Side-Chain Changes in a Minibinder Against PPP2R1A

The target is PPP2R1A from Digenea, possibly one domain of the protein. Every structure and every binding outcome below is computed; nothing here has been measured.

Target sequence: MSSELADESLFLIAIFVDELRNDKMQTRLASVKKLNTIALALEPERTRNELIPFLAEIIYHEDEVLREMAQQLAEFVPLVGGSEYVHCLLPPLEGLASVEEEHMIMPCACFTGFVKYT
Starting binder sequence: LSEAAKNMSLEDLRRYLKILRKQIKFLRRKGNKSKEEREMLEEFEEAFKEAKILFKEKEKEEAKKKN

This is the structural model for those sequences.
Amino acid sequence: MSSELADESLFLIAIFVDELRNDKMQTRLASVKKLNTIALALEPERTRNELIPFLAEIIYHEDEVLREMAQQLAEFVPLVGGSEYVHCLLPPLEGLASVEEEHMIMPCACFTGFVKYT
Amino acid sequence: LSEAAKNMSLEDLRRYLKILRKQIKFLRRKGNKSKEEREMLEEFEEAFKEAKILFKEKEKEEAKKKN
Repeated sequence: MSSELADESLFLIAIFVDELRNDKMQTRLASVKKLNTIALALEPERTRNELIPFLAEIIYHEDEVLREMAQQLAEFVPLVGGSEYVHCLLPPLEGLASVEEEHMIMPCACFTGFVKYT
Repeated sequence: LSEAAKNMSLEDLRRYLKILRKQIKFLRRKGNKSKEEREMLEEFEEAFKEAKILFKEKEKEEAKKKN
């Protein structure tokens, strides 16, 4: 039973990752909007170990997805277990900061929240 | 030093410094900065100085452990 619950959490992450790869922006955006809910359901340890690594690999083609990801990640410090674990957010934050300069202000605003924990 | 900074490895600190440097460069080059953007730049510059000091301290600690 416990093993099956862990497997269902992995299916939740797999479905989420699949939706992020959808050709339609609206599907990807809807998926990103669920991130806080998914992280709450996984609890901090699984969020750190199982969800965060996928977030580091996202490439941002649309301002709408970038903006939503920045908003979601700005709230992630409690979701990963607090300031003790905030370093796990550095790879996805670097991904946000890899955008062209015309789009950098949203990643900067997100990073301000992160800096206050360090 | 905050508790978060204590848990950062050398690689974490390198990544943190890299992000800060890129965003500081962006903010310095941006014209007509708002008050919020100027405050952000000051905050990032201060964080960069502090993180650089911590990086050098951890480099020393790592060197001592290898000896």

1. Problem: Candidate 1 makes four changes to the starting binder: D12H, Q23F, R29K and E43M. All but E43M, on helix 3, lie on helix 2. Asp12 touches the target's His87 and Leu90, Gln23 touches Cys108 and Phe111, Arg29 forms a salt bridge with Glu101, and Glu43 rests on Val115. What does the set do? Solution: It is favored by the calculation and becomes the current lead. Phe23 now reaches Ala97, Met104, Pro107, Cys108 and Phe111, while Met43 touches Thr112, Val115 and Lys116. His12 keeps its predecessor's contacts, and Lys29 keeps the salt bridge. More nonpolar surface against a largely nonpolar patch probably helps, but the four changes are not separated.

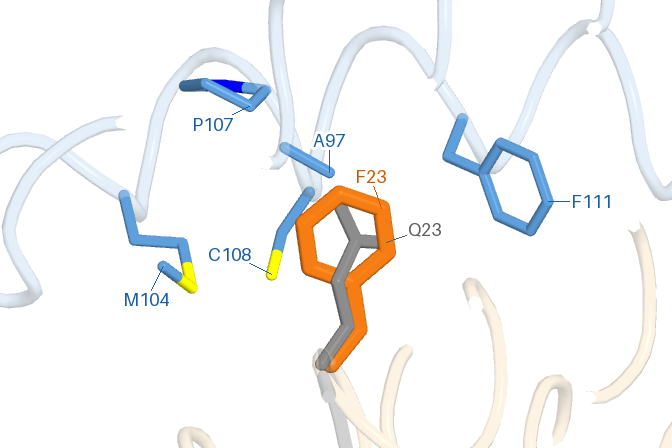
Close-up of Q23F, with the old side chain in gray, the new one in orange and the target's Ala97, Met104, Pro107, Cys108 and Phe111 in blue. Each close-up shows one of several predicted models, with close polar atoms joined by dashes; the discussion ignores those that don't recur across predictions.

2. Problem: Candidate 2 combines A4V on helix 1, I19F and F26M on helix 2, and F44I on helix 3. In the current lead, Ala4 touches the target's Ser83; Ile19 meets Leu93, Glu94 and Phe111; Phe26 covers Glu101, Met104, Ile105 and Cys108; Phe44 covers Cys108, Phe111, Thr112 and Val115. Can these side chains be exchanged together? Solution: The set is strongly disfavored by the calculation, and the lead stays. The model gives no reliable placement for the new side chains, so their contacts cannot be compared. Losing two aromatic rings may contribute, though no single change can be blamed.

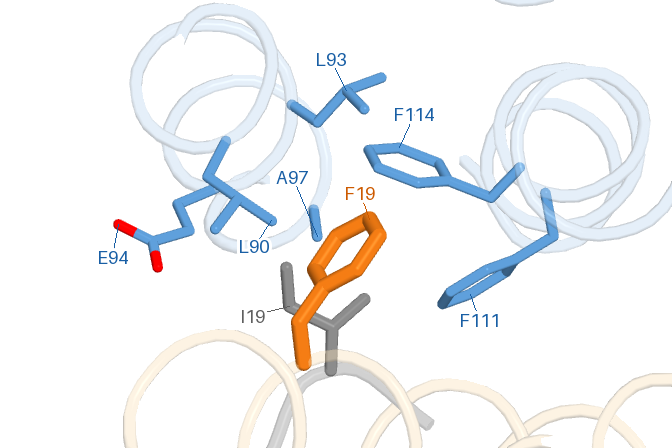
Close-up of I19F, with the target's Leu90, Leu93, Glu94, Ala97, Phe111 and Phe114.

3. Problem: Candidate 3 makes one change, I19L, in the middle of helix 2. Ile19 lies against the target's Leu93, Glu94 and Phe111. Does moving the branch point of a side chain of equal size matter? Solution: Predicted affinity increases, and I19L joins the current lead. Leu19 touches the same three residues, so the contact list does not explain the gain. Leucine's different shape may simply fit better.

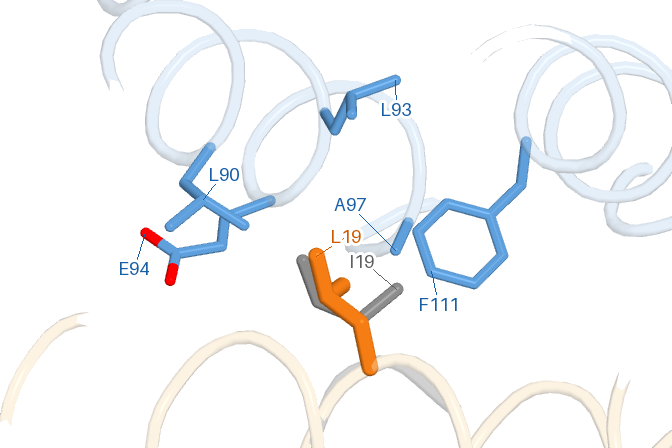
Close-up of I19L, with the target's Leu90, Leu93, Glu94, Ala97 and Phe111.

4. Problem: Candidate 4 brings H12Q, Y16F and F23S on helix 2, and F44N on helix 3. His12 touches the target's His87 and Leu90; Tyr16 touches Phe111, Phe114 and Thr118; Phe23 and Phe44 both cover Cys108 and Phe111, among others. How does the interface take a more polar middle? Solution: The set is disfavored by the calculation, and the lead is unchanged. Ser23 reaches only Phe111, and Asn44 swaps its packing for a hydrogen bond to Thr112. Gln12 holds both old contacts, while Phe16 touches Leu90 and Phe114. Small or polar groups probably cover the nonpolar patch poorly, but the changes are tested only together.

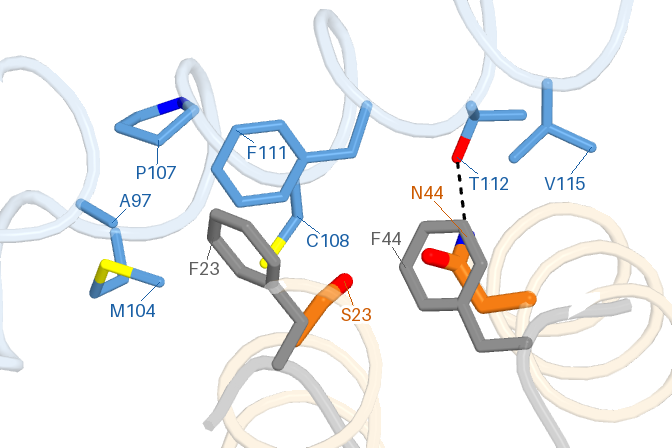
Close-up of F23S and F44N, with the target's Ala97, Met104, Pro107, Cys108, Phe111, Thr112 and Val115.

5. Problem: Candidate 5 reverses a charge on helix 3 with E46K. Glu46 has no steady contact with the target. Does the charge matter here? Solution: The calculation is indifferent, and the lead stays as it is. Lys46 makes no steady contact either, which fits a position that sits away from the interface.

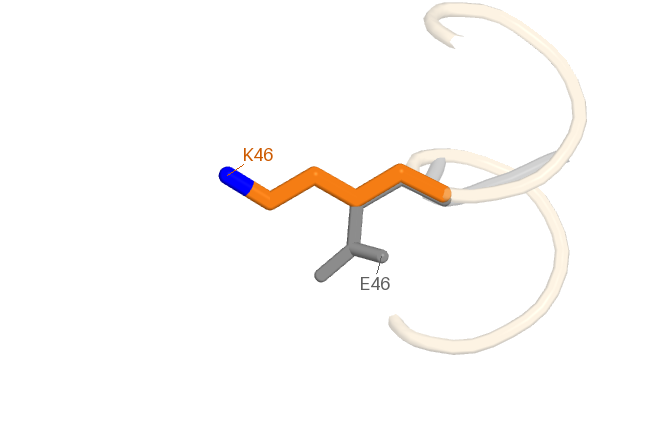
Close-up of E46K, where no target residue is close enough to be drawn.

6. Problem: Candidate 6 places R15P, L19T and L20I along helix 2. Arg15 forms a salt bridge with the target's Glu94, Leu19 packs against Leu93, Glu94 and Phe111, and Leu20 meets Phe111. What becomes of this stretch? Solution: The set is strongly disfavored by the calculation, so the lead holds. Pro15 only grazes Leu90 and Glu94, and Thr19 keeps Phe111 alone; Ile20 still meets Phe111. Proline generally disrupts a helix and carries no charge to pair with Glu94, a likely part of the loss.

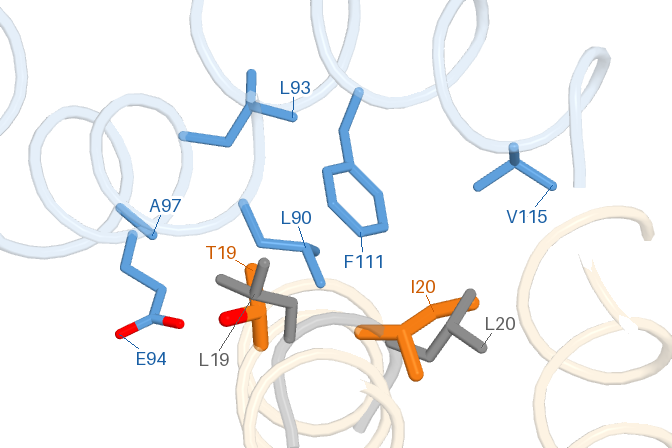
Close-up of L19T and L20I, with the target's Leu90, Leu93, Glu94, Ala97, Phe111 and Val115.

7. Problem: Candidate 7 enlarges several side chains: E3L on helix 1, then K22Y, F26W and L27Y on helix 2. Glu3 has no steady contact. The side chain of Lys22 hydrogen-bonds to the target's Ala97 backbone, Phe26 packs on Met104, Ile105 and Cys108, and Leu27 packs on Cys108. Is there room for more bulk? Solution: Predicted affinity decreases sharply, and the lead is kept. Tyr22 retains the hydrogen bond and adds Met104, while Trp26 gains Glu101 but loses Ile105. Tyr27 still meets Cys108, and Leu3 makes only a faint contact with Thr118. Elsewhere, the binder's Met40 leaves Cys108. Crowding is a plausible cause, though not one the set can pin to a position.

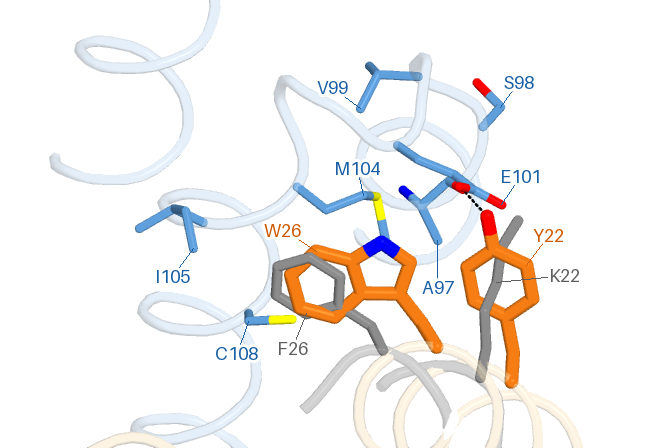
Close-up of F26W and K22Y, with the target's Ala97, Ser98, Val99, Glu101, Met104, Ile105 and Cys108.

8. Problem: Candidate 8 joins A4E on helix 1, L19W on helix 2 and M40A on helix 3. Ala4 touches the target's Ser83 and Thr118, Leu19 touches Leu93, Glu94 and Phe111, and Met40 touches Cys108 and Thr112. Can a large ring at 19 offset a small residue at 40? Solution: The calculation disfavors the set by a wide margin, leaving the lead in place. No dependable pose is modelled, so the new contacts are unknown. Tryptophan may be too large for the space leucine fills, but the other two changes could matter as much.

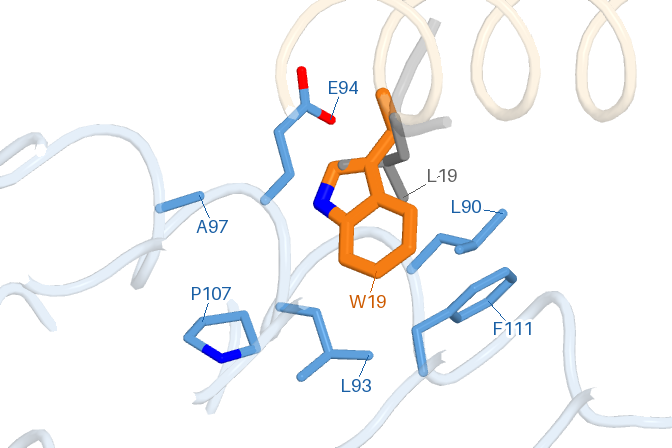
Close-up of L19W, with the target's Leu90, Leu93, Glu94, Ala97, Pro107 and Phe111.

9. Problem: Candidate 9 carries A5F on helix 1, H12Q and K22W on helix 2, and F44V on helix 3. Ala5 packs on the target's Thr118 and pairs with it backbone to backbone; His12 touches His87 and Leu90; Lys22 hydrogen-bonds to the Ala97 backbone; Phe44 covers Cys108, Phe111, Thr112 and Val115. Do the new sizes suit these places? Solution: The set is strongly disfavored by the calculation, and the lead survives. Its pose is too uncertain to read contacts from. Replacing Lys22 removes a charged, flexible side chain, one possible cause among four.

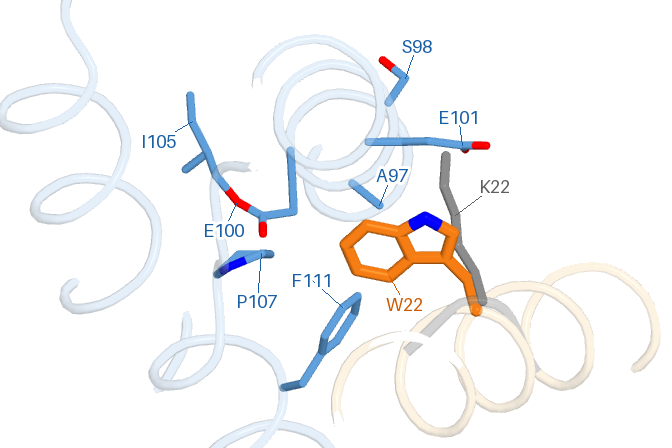
Close-up of K22W, with the target's Ala97, Ser98, Glu100, Glu101, Ile105, Pro107 and Phe111.

10. Problem: Candidate 10 tests A5L alone, on helix 1. Ala5 packs on the target's Thr118 and shares a backbone hydrogen bond with it. Is a larger nonpolar side chain useful here? Solution: Predicted affinity is essentially unchanged, and the lead is not replaced. Leu5 still packs on Thr118 but gives up the backbone hydrogen bond, while the binder's Tyr16 gains a hydrogen bond to Thr118. These shifts may offset one another.

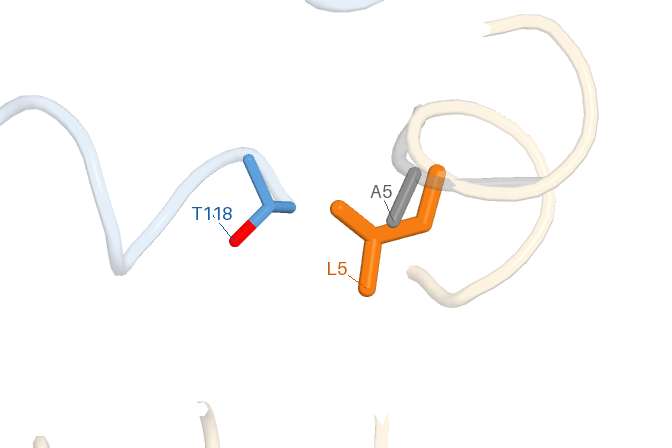
Close-up of A5L, with the target's Thr118.

11. Problem: Candidate 11 tests M43L alone, on helix 3. Met43 touches the target's Thr112, Val115 and Lys116. Does the exact nonpolar side chain matter? Solution: The calculation sees no real difference, so the lead remains. Leu43 drops Thr112 but keeps Val115 and Lys116, and the two side chains are probably similar enough to substitute for each other.

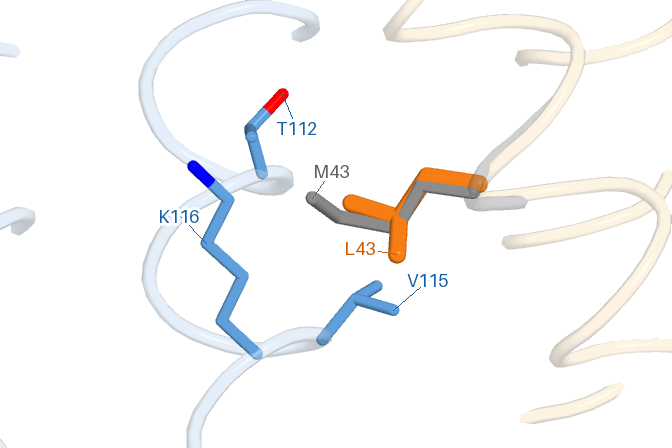
Close-up of M43L, with the target's Thr112, Val115 and Lys116.

12. Problem: Candidate 12 sets F23R and L27M on helix 2 beside M40Q on helix 3. Phe23 spans the target's Ala97, Met104, Pro107, Cys108 and Phe111; Leu27 and Met40 both touch Cys108, and Met40 also touches Thr112. Can this patch accept charge and polarity? Solution: The set is strongly disfavored by the calculation, and the lead stands. Arg23 keeps only Phe111, Met27 has no steady contact, and Gln40 is left with a weak touch on Thr112. A charged side chain is probably a poor match for this mostly nonpolar patch, though the three changes are not separated.

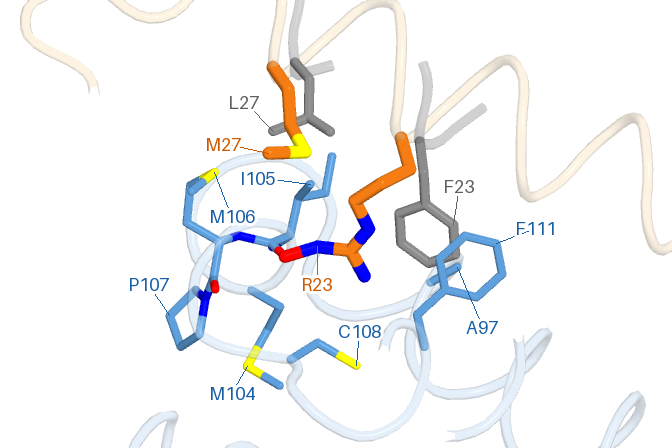
Close-up of F23R and L27M, with the target's Ala97, Met104, Ile105, Met106, Pro107, Cys108 and Phe111.

13. Problem: Candidate 13 pairs A4N and A5S on helix 1 with L20I and F23Y on helix 2. Ala4 touches the target's Ser83 and Thr118, Ala5 packs on and pairs with Thr118, Leu20 meets Phe111, and Phe23 spans its five residues from Ala97 to Phe111. Does added polarity help? Solution: The set is disfavored by the calculation, and the lead does not change. Tyr23 keeps all five contacts and Ile20 keeps Phe111. Asn4 loses Thr118, whereas the Ser5 side chain hydrogen-bonds to the Thr118 backbone. The contacts do not identify a cause.

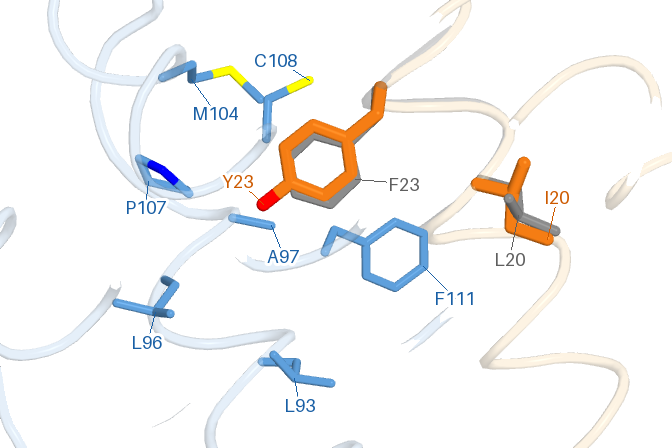
Close-up of F23Y and L20I, with the target's Leu93, Leu96, Ala97, Met104, Pro107, Cys108 and Phe111.

14. Problem: Candidate 14 changes only H12L, near the start of helix 2. His12 packs on the target's His87 and Leu90. Will a purely nonpolar side chain do as well? Solution: Predicted affinity decreases, and His12 stays in the lead. Leu12 keeps His87 but loses Leu90. Leucine lacks histidine's polar aromatic ring, which probably suits this spot better.

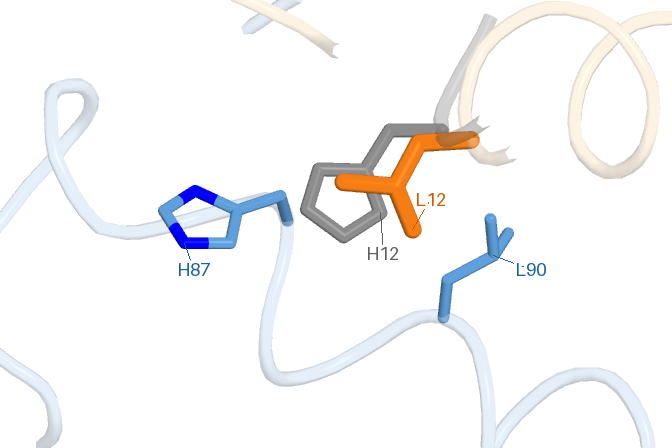
Close-up of H12L, with the target's His87 and Leu90.

15. Problem: Candidate 15 joins H12Q and L19M on helix 2 to M43L on helix 3. His12 touches the target's His87 and Leu90, Leu19 touches Leu93, Glu94 and Phe111, and Met43 touches Thr112, Val115 and Lys116. Do these milder changes work together? Solution: The calculation disfavors the set, and the lead is retained. Gln12 loses Leu90, Met19 adds Ala97 to its old contacts, and Leu43 loses Thr112. Since M43L alone is neutral, the drop more likely involves H12Q, L19M or both.

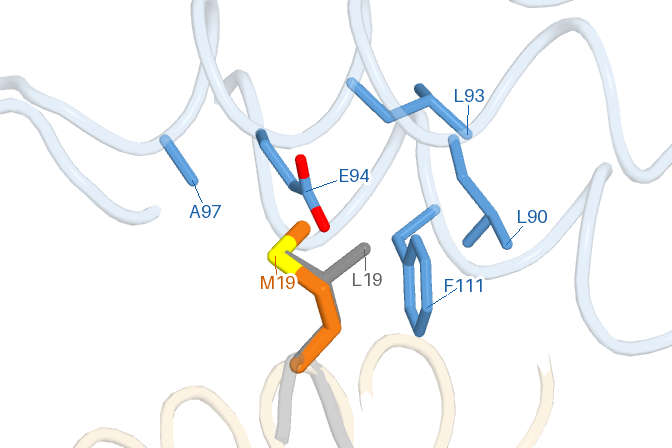
Close-up of L19M, with the target's Leu90, Leu93, Glu94, Ala97 and Phe111.

16. Problem: Candidate 16 makes four changes on helix 2: R15M, Y16N, L19W and K29Q. Arg15 and Lys29 form salt bridges with the target's Glu94 and Glu101; Tyr16 packs on Phe111, Phe114 and Thr118; Leu19 packs on Leu93, Glu94 and Phe111. What if both charges go? Solution: Predicted affinity falls by a large amount, and the lead is untouched. The modelled pose is unreliable, so new contacts cannot be described. Neither methionine nor glutamine can form a salt bridge, which probably hurts, but Y16N and L19W are also present.

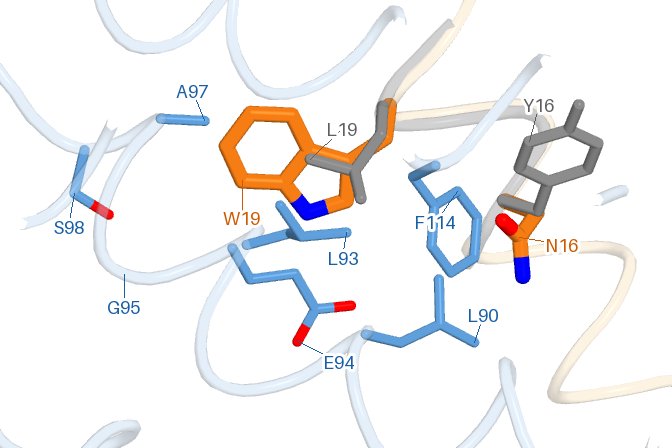
Close-up of Y16N and L19W, with the variant laid onto the earlier design's pose and the target's Leu90, Leu93, Glu94, Gly95, Ala97, Ser98 and Phe114.

17. Problem: Candidate 17 isolates Y16F on helix 2, removing one hydroxyl group. Tyr16 packs on the target's Phe111, Phe114 and Thr118. Is the ring enough? Solution: The change is disfavored by the calculation, and the lead keeps Tyr16. Phe16 holds all three contacts and adds Val115, so packing does not explain the loss. The missing polar hydroxyl is the likelier reason.

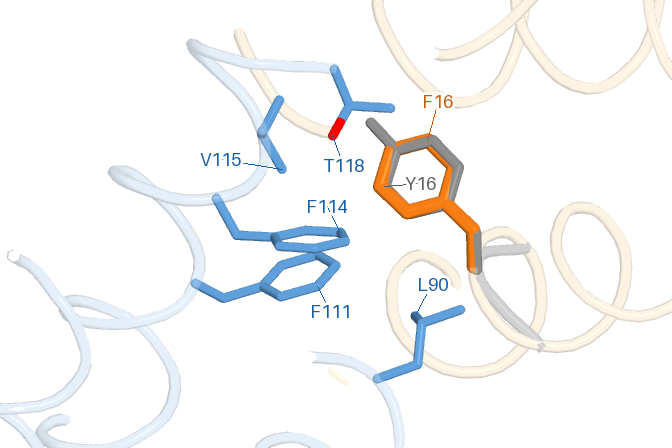
Close-up of Y16F, with the target's Leu90, Phe111, Phe114, Val115 and Thr118.

18. Problem: Candidate 18 combines A5L on helix 1, K30R in the loop after helix 2, and L54A on helix 3. Ala5 packs on and pairs with the target's Thr118, while Lys30 and Leu54 have no steady contact. Can changes largely outside the interface matter? Solution: The set is favored by the calculation and becomes the current lead. Leu5 packs on Thr118, Arg30 lightly touches Ile105, and Ala54 touches nothing. Tyr16 regains a hydrogen bond to Thr118, but that also appears with A5L alone, which is neutral. The gain therefore probably needs K30R, L54A or both, and the contacts do not say which.

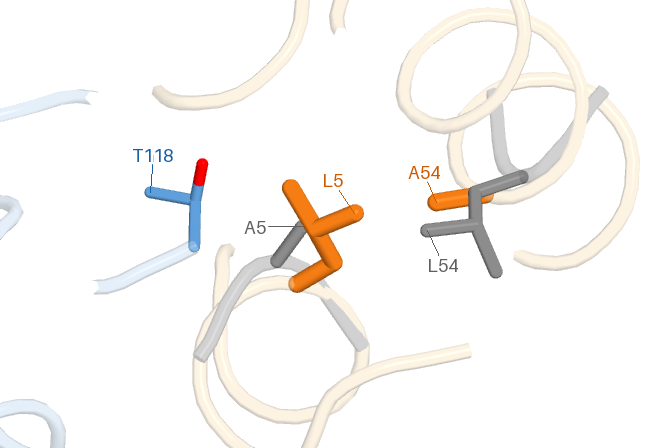
Close-up of A5L and L54A, with the target's Thr118.

Candidate 18 is the overall best, with a large increase in predicted affinity over the starting binder. It carries A5L, D12H, I19L, Q23F, R29K, K30R, E43M and L54A.

Final binder sequence: LSEALKNMSLEHLRRYLKLLRKFIKFLRKRGNKSKEEREMLEMFEEAFKEAKIAFKEKEKEEAKKKN

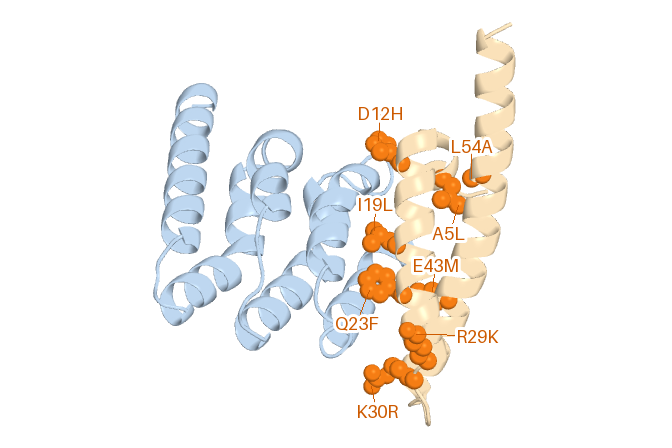
The whole final complex, with the target in pale blue, the binder in pale orange and the side chains that differ from the start as orange spheres.

What this target wants from a binder

The predictions favor a nonpolar core on helix 2, backed by helix 3. Position 23 favors phenylalanine against the target's Ala97, Met104, Pro107, Cys108 and Phe111; serine, arginine and tyrosine appear there only in disfavored sets. Position 19 favors leucine over isoleucine, a comparison made in isolation, while phenylalanine, tryptophan, threonine and methionine occur only in sets that lose. Phe26, Leu27, Met40 and Phe44 also seem worth keeping, although their replacements are never tested alone.

At the edges, polarity matters. Single changes support Tyr16 over phenylalanine, near Thr118, and His12 over leucine, near His87 and Leu90. Positive charges at 15 and 29 suit Glu94 and Glu101, and Lys22 suits the Ala97 backbone; the evidence for these three comes from mixed sets.

Some positions are forgiving: alanine or leucine at 5, methionine or leucine at 43, and either charge at 46. The predictions advise against proline within helix 2, polar or charged groups in place of Phe23, and extra bulk at 19, 22 or 26, with the caution that most of these warnings come from changes made together.